# Fitting a nanobody to an AraC/XylS-type helix-turn-helix domain

The target is an HTH araC/xylS-type domain-containing protein from Bacteroidales, and the sequence here may be just one domain of it. The site is mostly helical, mixes nonpolar and basic side chains, and includes the chain's N-terminus.

Target sequence: MSTKQLYRKIKQYLGITPVEFIRQIRLRKAAQLLEQKKFTVSEVMYMVGFSSPGYFSKCFATQFGCTPRSFLERPEC

Starting nanobody (VHH): QVQLQESGGGLVQPGGSLRLSCAASGSLFGDVGMGWYRQAPGKQREQVATILVFGIIDYADSVKGRFTISRDNAKNTVYLQMNSLKPEDTAVYYCNAEEFDLAAKLHQSWGQGTQVTVSS

The two are predicted to dock like this:
């Protein structure tokens, strides 16, 4: 589908902005990469397009309920 | 690069059922969702059903109530259950996957297609 159609559906169904949607997708991928146990938290942060460790940790914890470092140790958090 | 492998197409009588499968190999970086499109001879490719990340599902009006899309995230596989098939459902069915790159640009990947033929 087009980008315009996608964002319209996301706003309609989730009530979030395109920026928030992209951020949530990037954080979902960060969790998947951490589960692989192949990369550091810092490496994962850069791989998914974050540049601030504090902001990354805050956003990740908001979405998953724990910091990226805690998630690396126990993914069920 | 995501590679998509469709299966489950075939020849079926009107009123019959088929289940299509599409397995994604490779990493869906920035996974937005997966879906099914179809193209009949001499016609434009049309959306049939999509299942987006976070569970948003959409169907073409022509298939609502007859087709059901689902996804097994552990297998990274999307399914299309097609019931009450009609001759007008005859087409090549294509699996599609969409993902964002790091620049937040939307990219699509396509399978090779699987033929569904509903004999009249």
């Amino acid at each position: 589908m087009s980008t315009k159609q996608l964002y319209r559906k996301i706003k309609q169904y989730l009530g979030i902005t395109p920026v928030e949607f992209i951020r949530q997708i990037r954080l979902r991928k960060a969790a998947q990469l951490l589960e692989q146990k192949k990369f550091t938290v810092s490496e994962v942060m850069y791989m998914v397009g974050f540049s601030s460790p504090g902001y990354f940790s805050k956003c990740f914890a908001t979405q998953f309920g724990c910091t990226p470092r805690s998630f690396l140790e126990r993914p069920e958090c | 690069q995501v590679q998509l492998q469709e299966s489950g197409g075939g020849l079926v009588q009107p009123g019959g059922s088929l289940r299509l499968s599409c397995a994604a190999s490779g990493s869906l970086f920035g996974d937005v969702g997966m879906g099914w499109y179809r193209q009949a001879p001499g016609k434009q490719r049309e959306q049939v059903a999509t299942i987006l990340v976070f569970g948003i599902i959409d169907y073409a009006d022509s298939v609502k109530g007859r087709f059901t899309i689902s996804r097994d995230n552990a297998k990274n596989t999307v399914y299309l259950q097609m019931n009450s098939l009609k001759p007008e459902d005859t087409a090549v069915y294509y699996c599609n996957a969409e993902e964002f790159d790091l620049a937040a640009k939307l990219h699509q990947s396509w399978g090779q297609g699987t033929q569904v033929t509903v004999s009249s």

Every complex described here is a computed model, and every binding outcome is a prediction from such models rather than a measurement. Numbering is sequential along each chain, not by an antibody scheme. Each design is made from and compared with the current lead, the best design so far.

## The CDR loops and the target's helices

Q: What happens with F29E in CDR1 and L102G in CDR3?

A: The pair is predicted to destabilize the complex greatly and is dropped. In the current lead, binder Phe29 rests against target Lys29, Met47 and Val48, while binder Leu102 touches target Val48 and hydrogen-bonds through its backbone to target Arg26. The variant cannot be placed reliably, plausibly because both nonpolar side chains are gone.

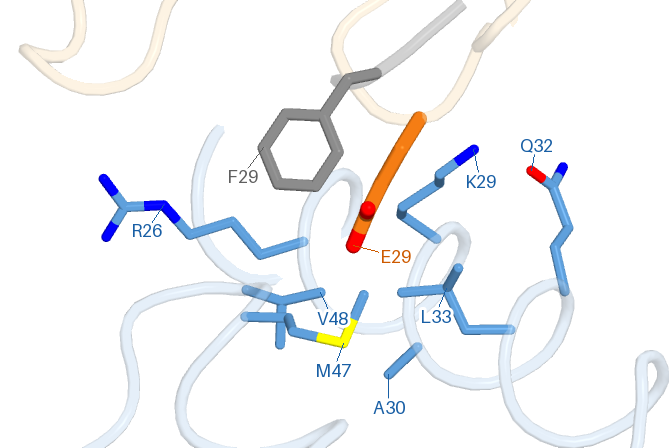
F29E is overlaid on the earlier pose near target Lys29, Met47 and Val48, with the old side chain gray, the new one orange and target residues blue. The close-ups each come from a single predicted structure, whose polar contacts are dashed; the text follows the consensus of the predictions, so the two can differ.

Q: How does I56A in CDR2 fare with F100Y and A104T in CDR3?

A: The predicted effect is negative, so the current lead stays. Binder Ala56 keeps target Tyr13 but loses Leu14. Binder Tyr100 keeps target Ile22 and Ile25 but loses Leu6, Tyr7 and Phe21, and binder Thr104 leaves target Ile22. The whole pose shifts, and no single substitution can be blamed.

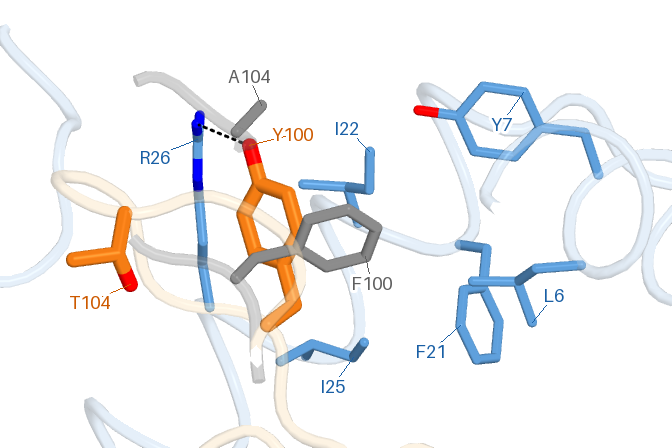
F100Y and A104T appear with target Leu6, Tyr7, Phe21, Ile22 and Ile25.

Q: What does V53P, in CDR2, do alone?

A: It is predicted to diminish binding and is set aside. Binder Val53 lies against target Phe21, Ile25 and Arg28, whereas proline reaches only Phe21. CDR1 also loses its hydrogen bond to target Lys29 and its contact with Met47. Proline's constrained ring probably fits this patch less well.

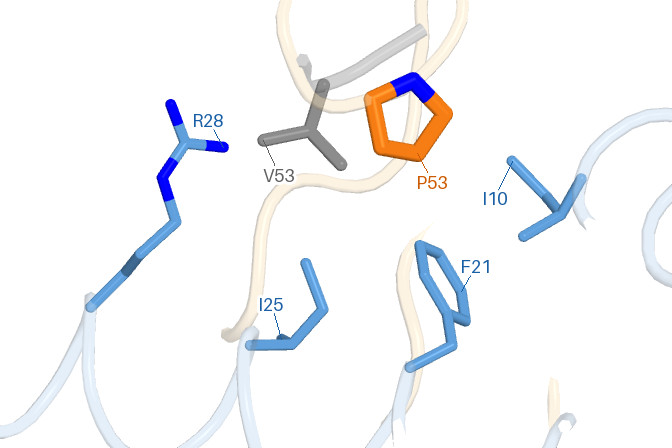
V53P is shown beside target Phe21, Ile25 and Arg28.

Q: What follows from I56R in CDR2 with L106I in CDR3?

A: This design is computed to be highly unfavorable and is not kept. Binder Ile56 normally covers target Tyr13 and Leu14, and binder Leu106 meets target Leu6, but no dependable pose emerges for the variant. Arginine may suit that nonpolar spot poorly, though its effect is not isolated.

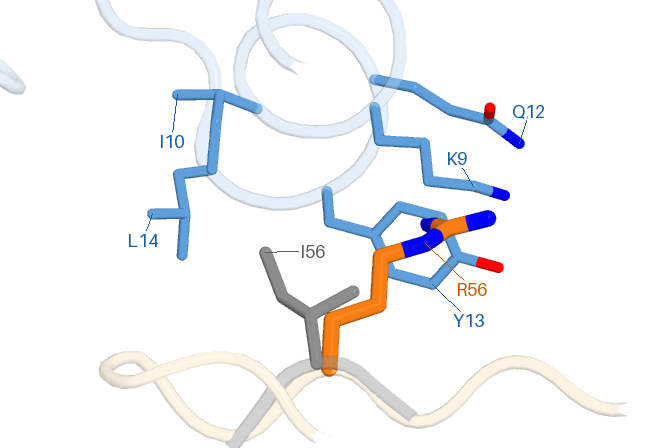
I56R is overlaid on the earlier pose near target Lys9, Tyr13 and Leu14.

Q: And V53D in CDR2?

A: Predicted binding diminishes sharply, so valine stays. Its packing against target Phe21, Ile25 and Arg28 gives way to an uncertain pose. Although aspartate could in principle pair with the arginine, burying a charge beside the nonpolar residues likely costs more.

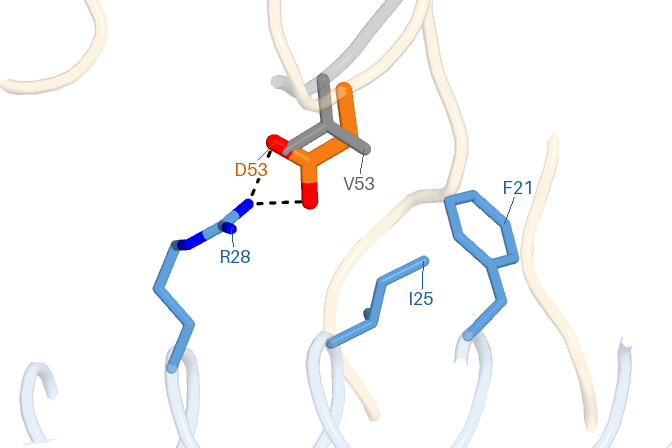
V53D appears with target Phe21, Ile25 and Arg28.

## The helical face and the target's N-terminus

Q: What comes of L28F in CDR1 with F54Y in CDR2?

A: The pair is predicted to boost binding, and this design becomes the current lead. Binder Leu28 only grazes target Lys29, while Phe28 makes a backbone hydrogen bond to it. Binder Tyr54 keeps target Leu14 and trades packing on Phe21 and Gln24 for a hydrogen bond to Gln24. Either new bond might contribute.

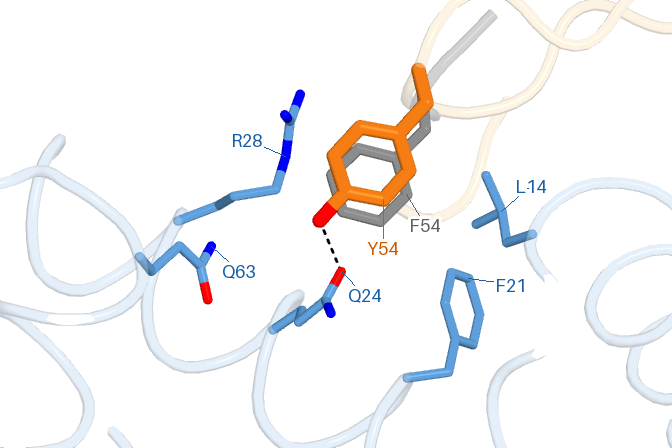
F54Y is shown among target Leu14, Phe21 and Gln24.

Q: How do D31E, I56L and D101W, one in each CDR, work together?

A: Their predicted effect is strongly negative, and none is carried forward. Binder Leu56 covers target Tyr13 and Leu14 as isoleucine does, and binder positions 31 and 101 still just brush target Ile25 and Arg26, respectively. The contacts do not explain the result.

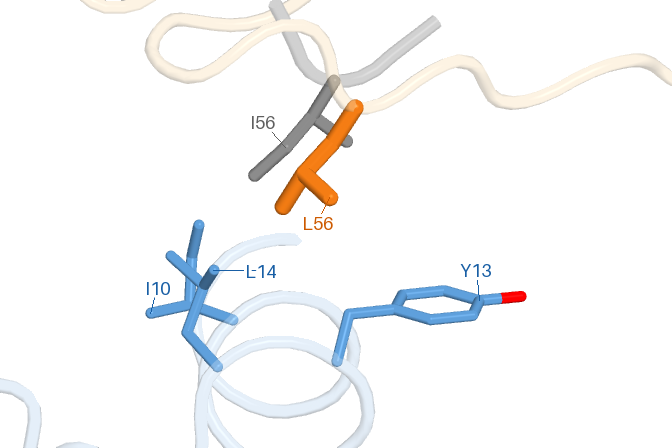
I56L appears beside target Ile10, Tyr13 and Leu14.

Q: What about L52I in CDR2 with L106S and Q108T in CDR3?

A: The set is predicted to destabilize the complex severely and is discarded. Binder residue 52 moves from target Met1 to Leu6, and binder Ser106 exchanges packing on target Leu6 for a hydrogen bond to Thr3. Binder Thr108 lacks glutamine's bond to the target's Met1 backbone. Binder Val53 also loses target Ile25 and Arg28, suggesting that the disturbance spreads.

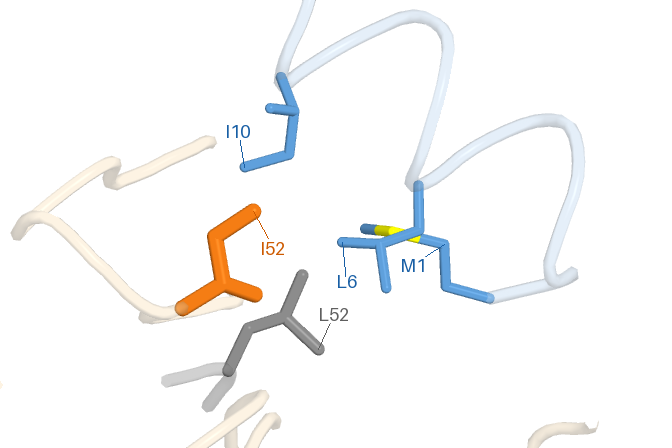
L52I is shown with target Met1, Leu6 and Ile10.

Q: How does CDR3 respond to F100M and A104H?

A: The design is computed to be very unfavorable, leaving the current lead in place. Binder Met100 retains target Tyr7 and Phe21 but not Ile22 or Ile25. Binder His104 stays on target Ile22 and adds a hydrogen bond to Arg26, which apparently cannot make up for the lost packing.

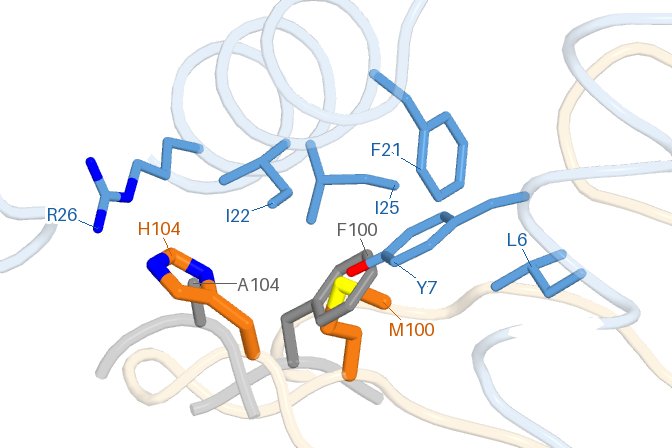
F100M and A104H appear with target Tyr7, Phe21, Ile22, Ile25 and Arg26.

Q: What results from D31I in CDR1, T50L in CDR2 and L106T in CDR3?

A: They are predicted to diminish binding greatly and are dropped. Binder residue 31 loses its faint touch on target Ile25, and binder residue 50 loosens from target Met1. Binder Thr106 leaves target Leu6 to pack and hydrogen-bond with Thr3. Despite new CDR1 contacts, binder Val32 loses target Leu6 and binder Val53 loses target Ile25 and Arg28, which may matter more.

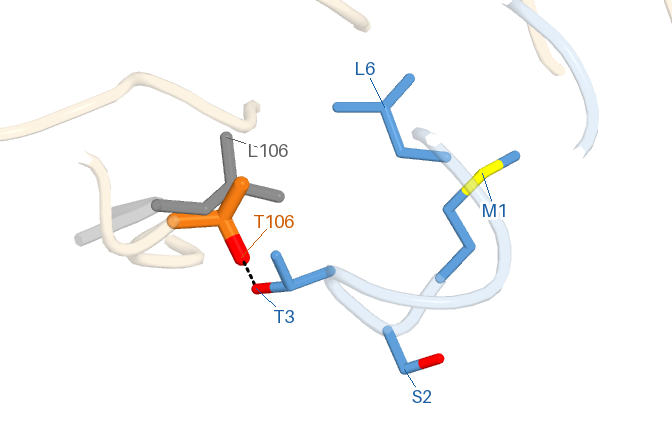
L106T is shown near target Met1, Ser2, Thr3 and Leu6.

Q: What do V32E in CDR1 and V53M in CDR2 do?

A: A large destabilization is predicted, so both valines remain. Binder Val32 contacts target Leu6 and Phe21, and binder Val53 shares that ring. The variant has no trustworthy pose, so an added charge and a longer side chain are both only possible causes.

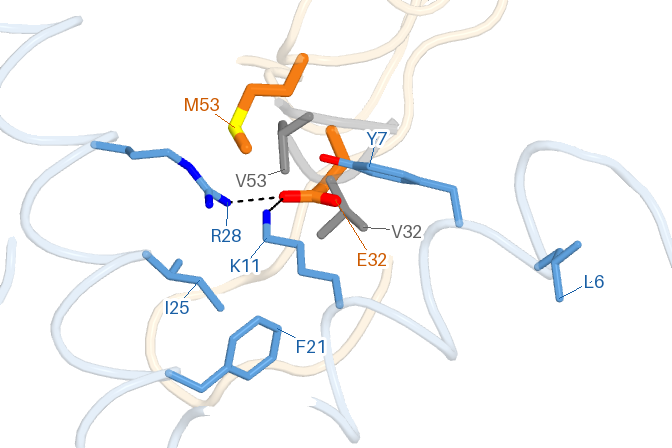
V53M and V32E appear with target Leu6, Phe21, Ile25 and Arg28.

Q: How does L52R in CDR2 fare by itself?

A: The predicted effect is strongly negative, and leucine is retained. Binder Leu52 sits against target Met1, whereas the arginine variant cannot be positioned with confidence. A long, charged side chain probably fits badly beside that methionine.

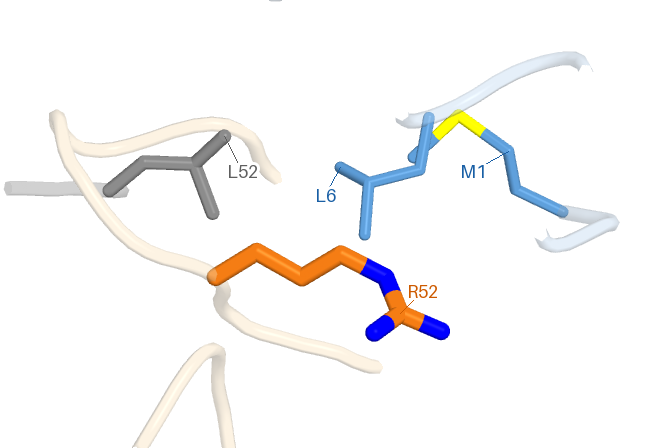
L52R is shown beside target Met1 and Leu6.

## The surface around target Ile25

Q: What happens with G30L in CDR1?

A: It is predicted to stabilize the complex and joins the current lead. Binder Gly30 scarcely reaches target Ile25, while leucine packs against Ile25, Arg26 and Lys29. Binder Tyr54 also picks up target Phe21. Leucine likely fills unused space, where the hydrocarbon stretches of arginine and lysine can serve as packing surfaces.

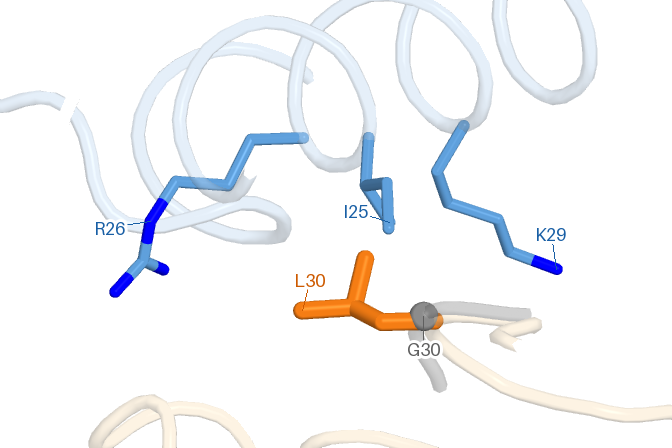
G30L appears with target Ile25, Arg26 and Lys29.

Q: What if the reversions F28L and Y54F are combined with E98M in CDR3?

A: The combination is computed to be favorable and becomes the current lead. Binder Phe54 gives up the hydrogen bond to target Gln24, but adds Ile25 to its packing on Leu14, Phe21, Gln24 and Arg28. Binder residues 28 and 98 lose their hydrogen bonds to target Lys29 and Met1, respectively, while binder Phe29 gains target Leu33 and Met47. Broader nonpolar packing may outweigh the lost bonds. Because binder Leu30 and Met98 are now present, this is not a simple reversal of the earlier comparison.

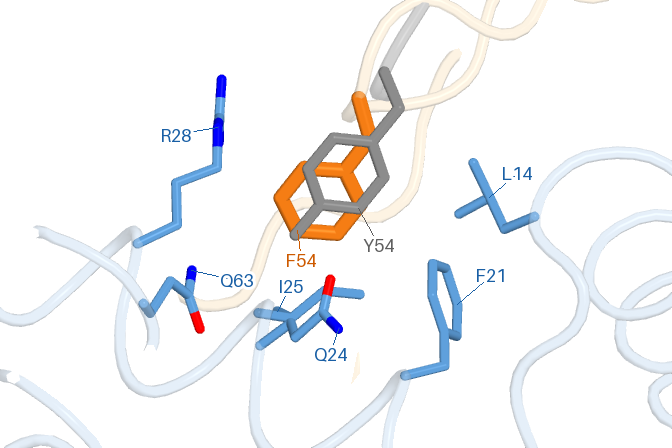
Y54F is shown among target Leu14, Phe21, Gln24, Ile25 and Arg28.

Q: How do F100Y and L102I in CDR3 compare?

A: Predicted binding is essentially unchanged, and the current lead stands. Binder Tyr100 preserves phenylalanine's packing and adds a hydrogen bond to target Tyr7. Binder Ile102 keeps leucine's contacts and adds target Gly49, while binder Val53 loses target Arg28. Tyrosine thus seems tolerable here, so its earlier result may reflect the surrounding residues.

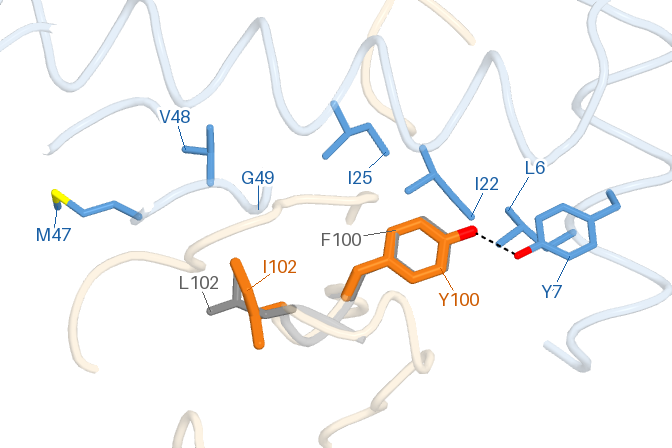
F100Y and L102I appear with target Tyr7, Ile22, Ile25, Val48 and Gly49.

Q: What about F29S in CDR1 and F54L in CDR2, together with L102I?

A: These are predicted to diminish binding and are not adopted. Binder Ser29 loses target Leu33 and Met47 and only skims Lys29, while binder Leu54 falls short of target Ile25 and Arg28. Binder Ile102 behaves as before. Losing the rings is the likely cost, even with a new salt bridge from binder Asp31 to target Arg28.

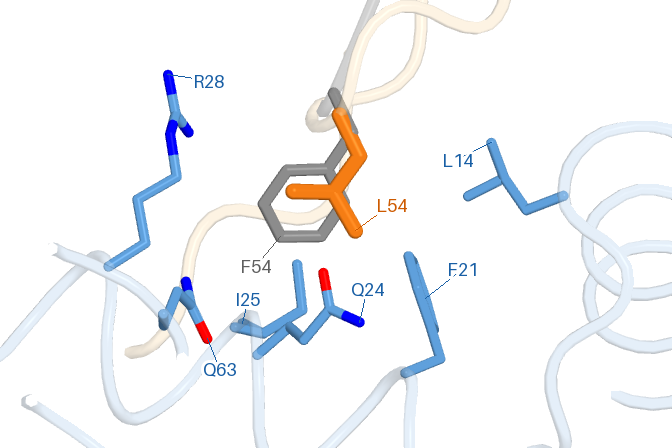
F54L is shown with target Leu14, Phe21, Gln24, Ile25 and Arg28.

Q: What comes of V53W and D58M in CDR2 with L106M in CDR3?

A: The design is computed to be highly unfavorable and is set aside. Binder Trp53 keeps target Ile25 and Arg28 but loses Phe21. Binder Met58 touches target Met1 and Lys9, without aspartate's salt bridge to Lys9 or hydrogen bond to Tyr13. Binder Met106 keeps target Thr3 but swaps Leu6 for Ser2. Any of these losses could contribute.

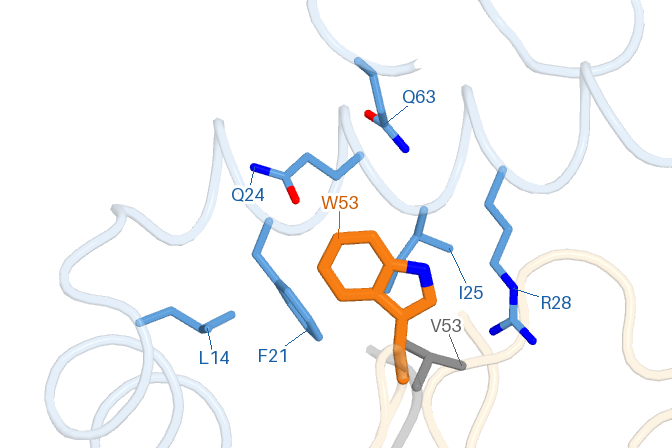
V53W appears beside target Phe21, Ile25 and Arg28.

## The whole interface

The best design differs from the start by G30L and E98M. It is predicted to bind far better, and its interface is modeled with confidence.

Final sequence: QVQLQESGGGLVQPGGSLRLSCAASGSLFLDVGMGWYRQAPGKQREQVATILVFGIIDYADSVKGRFTISRDNAKNTVYLQMNSLKPEDTAVYYCNAMEFDLAAKLHQSWGQGTQVTVSS

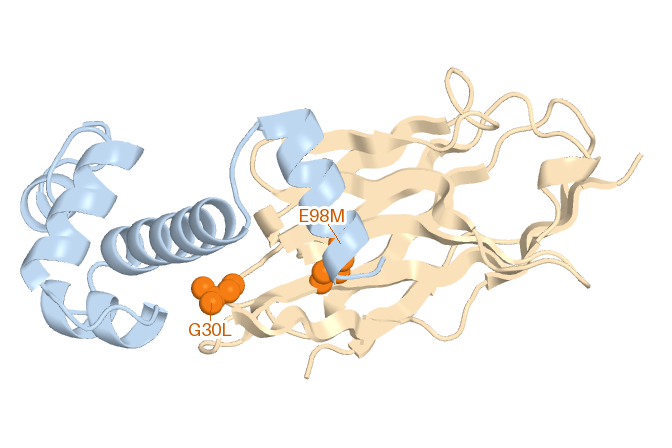
The whole final complex shows the target in pale blue and the binder in pale orange, with side chains that differ from the start as orange spheres.

The predictions favor close nonpolar packing around target Phe21 and Ile25. On the binder, that means a compact valine at 53, leucine at 30 and aromatic rings at 54 and 100. The evidence is most direct at 30 and 53, where substitutions are tested alone.

Around this core, the favored models keep binder Phe29 on target Leu33 and Met47, binder Ile56 on target Tyr13 and Leu14, and binder Val32 and Leu106 on target Leu6. They also keep a branched nonpolar side chain at binder position 102, against target Val48, and the salt bridge from binder Asp58 to target Lys9. These preferences rest on combined substitutions and are less certain.

The predictions argue against arginine at binder position 52, aspartate or proline at 53, and designs that strip away the aromatic rings. An added hydrogen bond or salt bridge is no assurance of better predicted binding when nonpolar packing is lost along with it.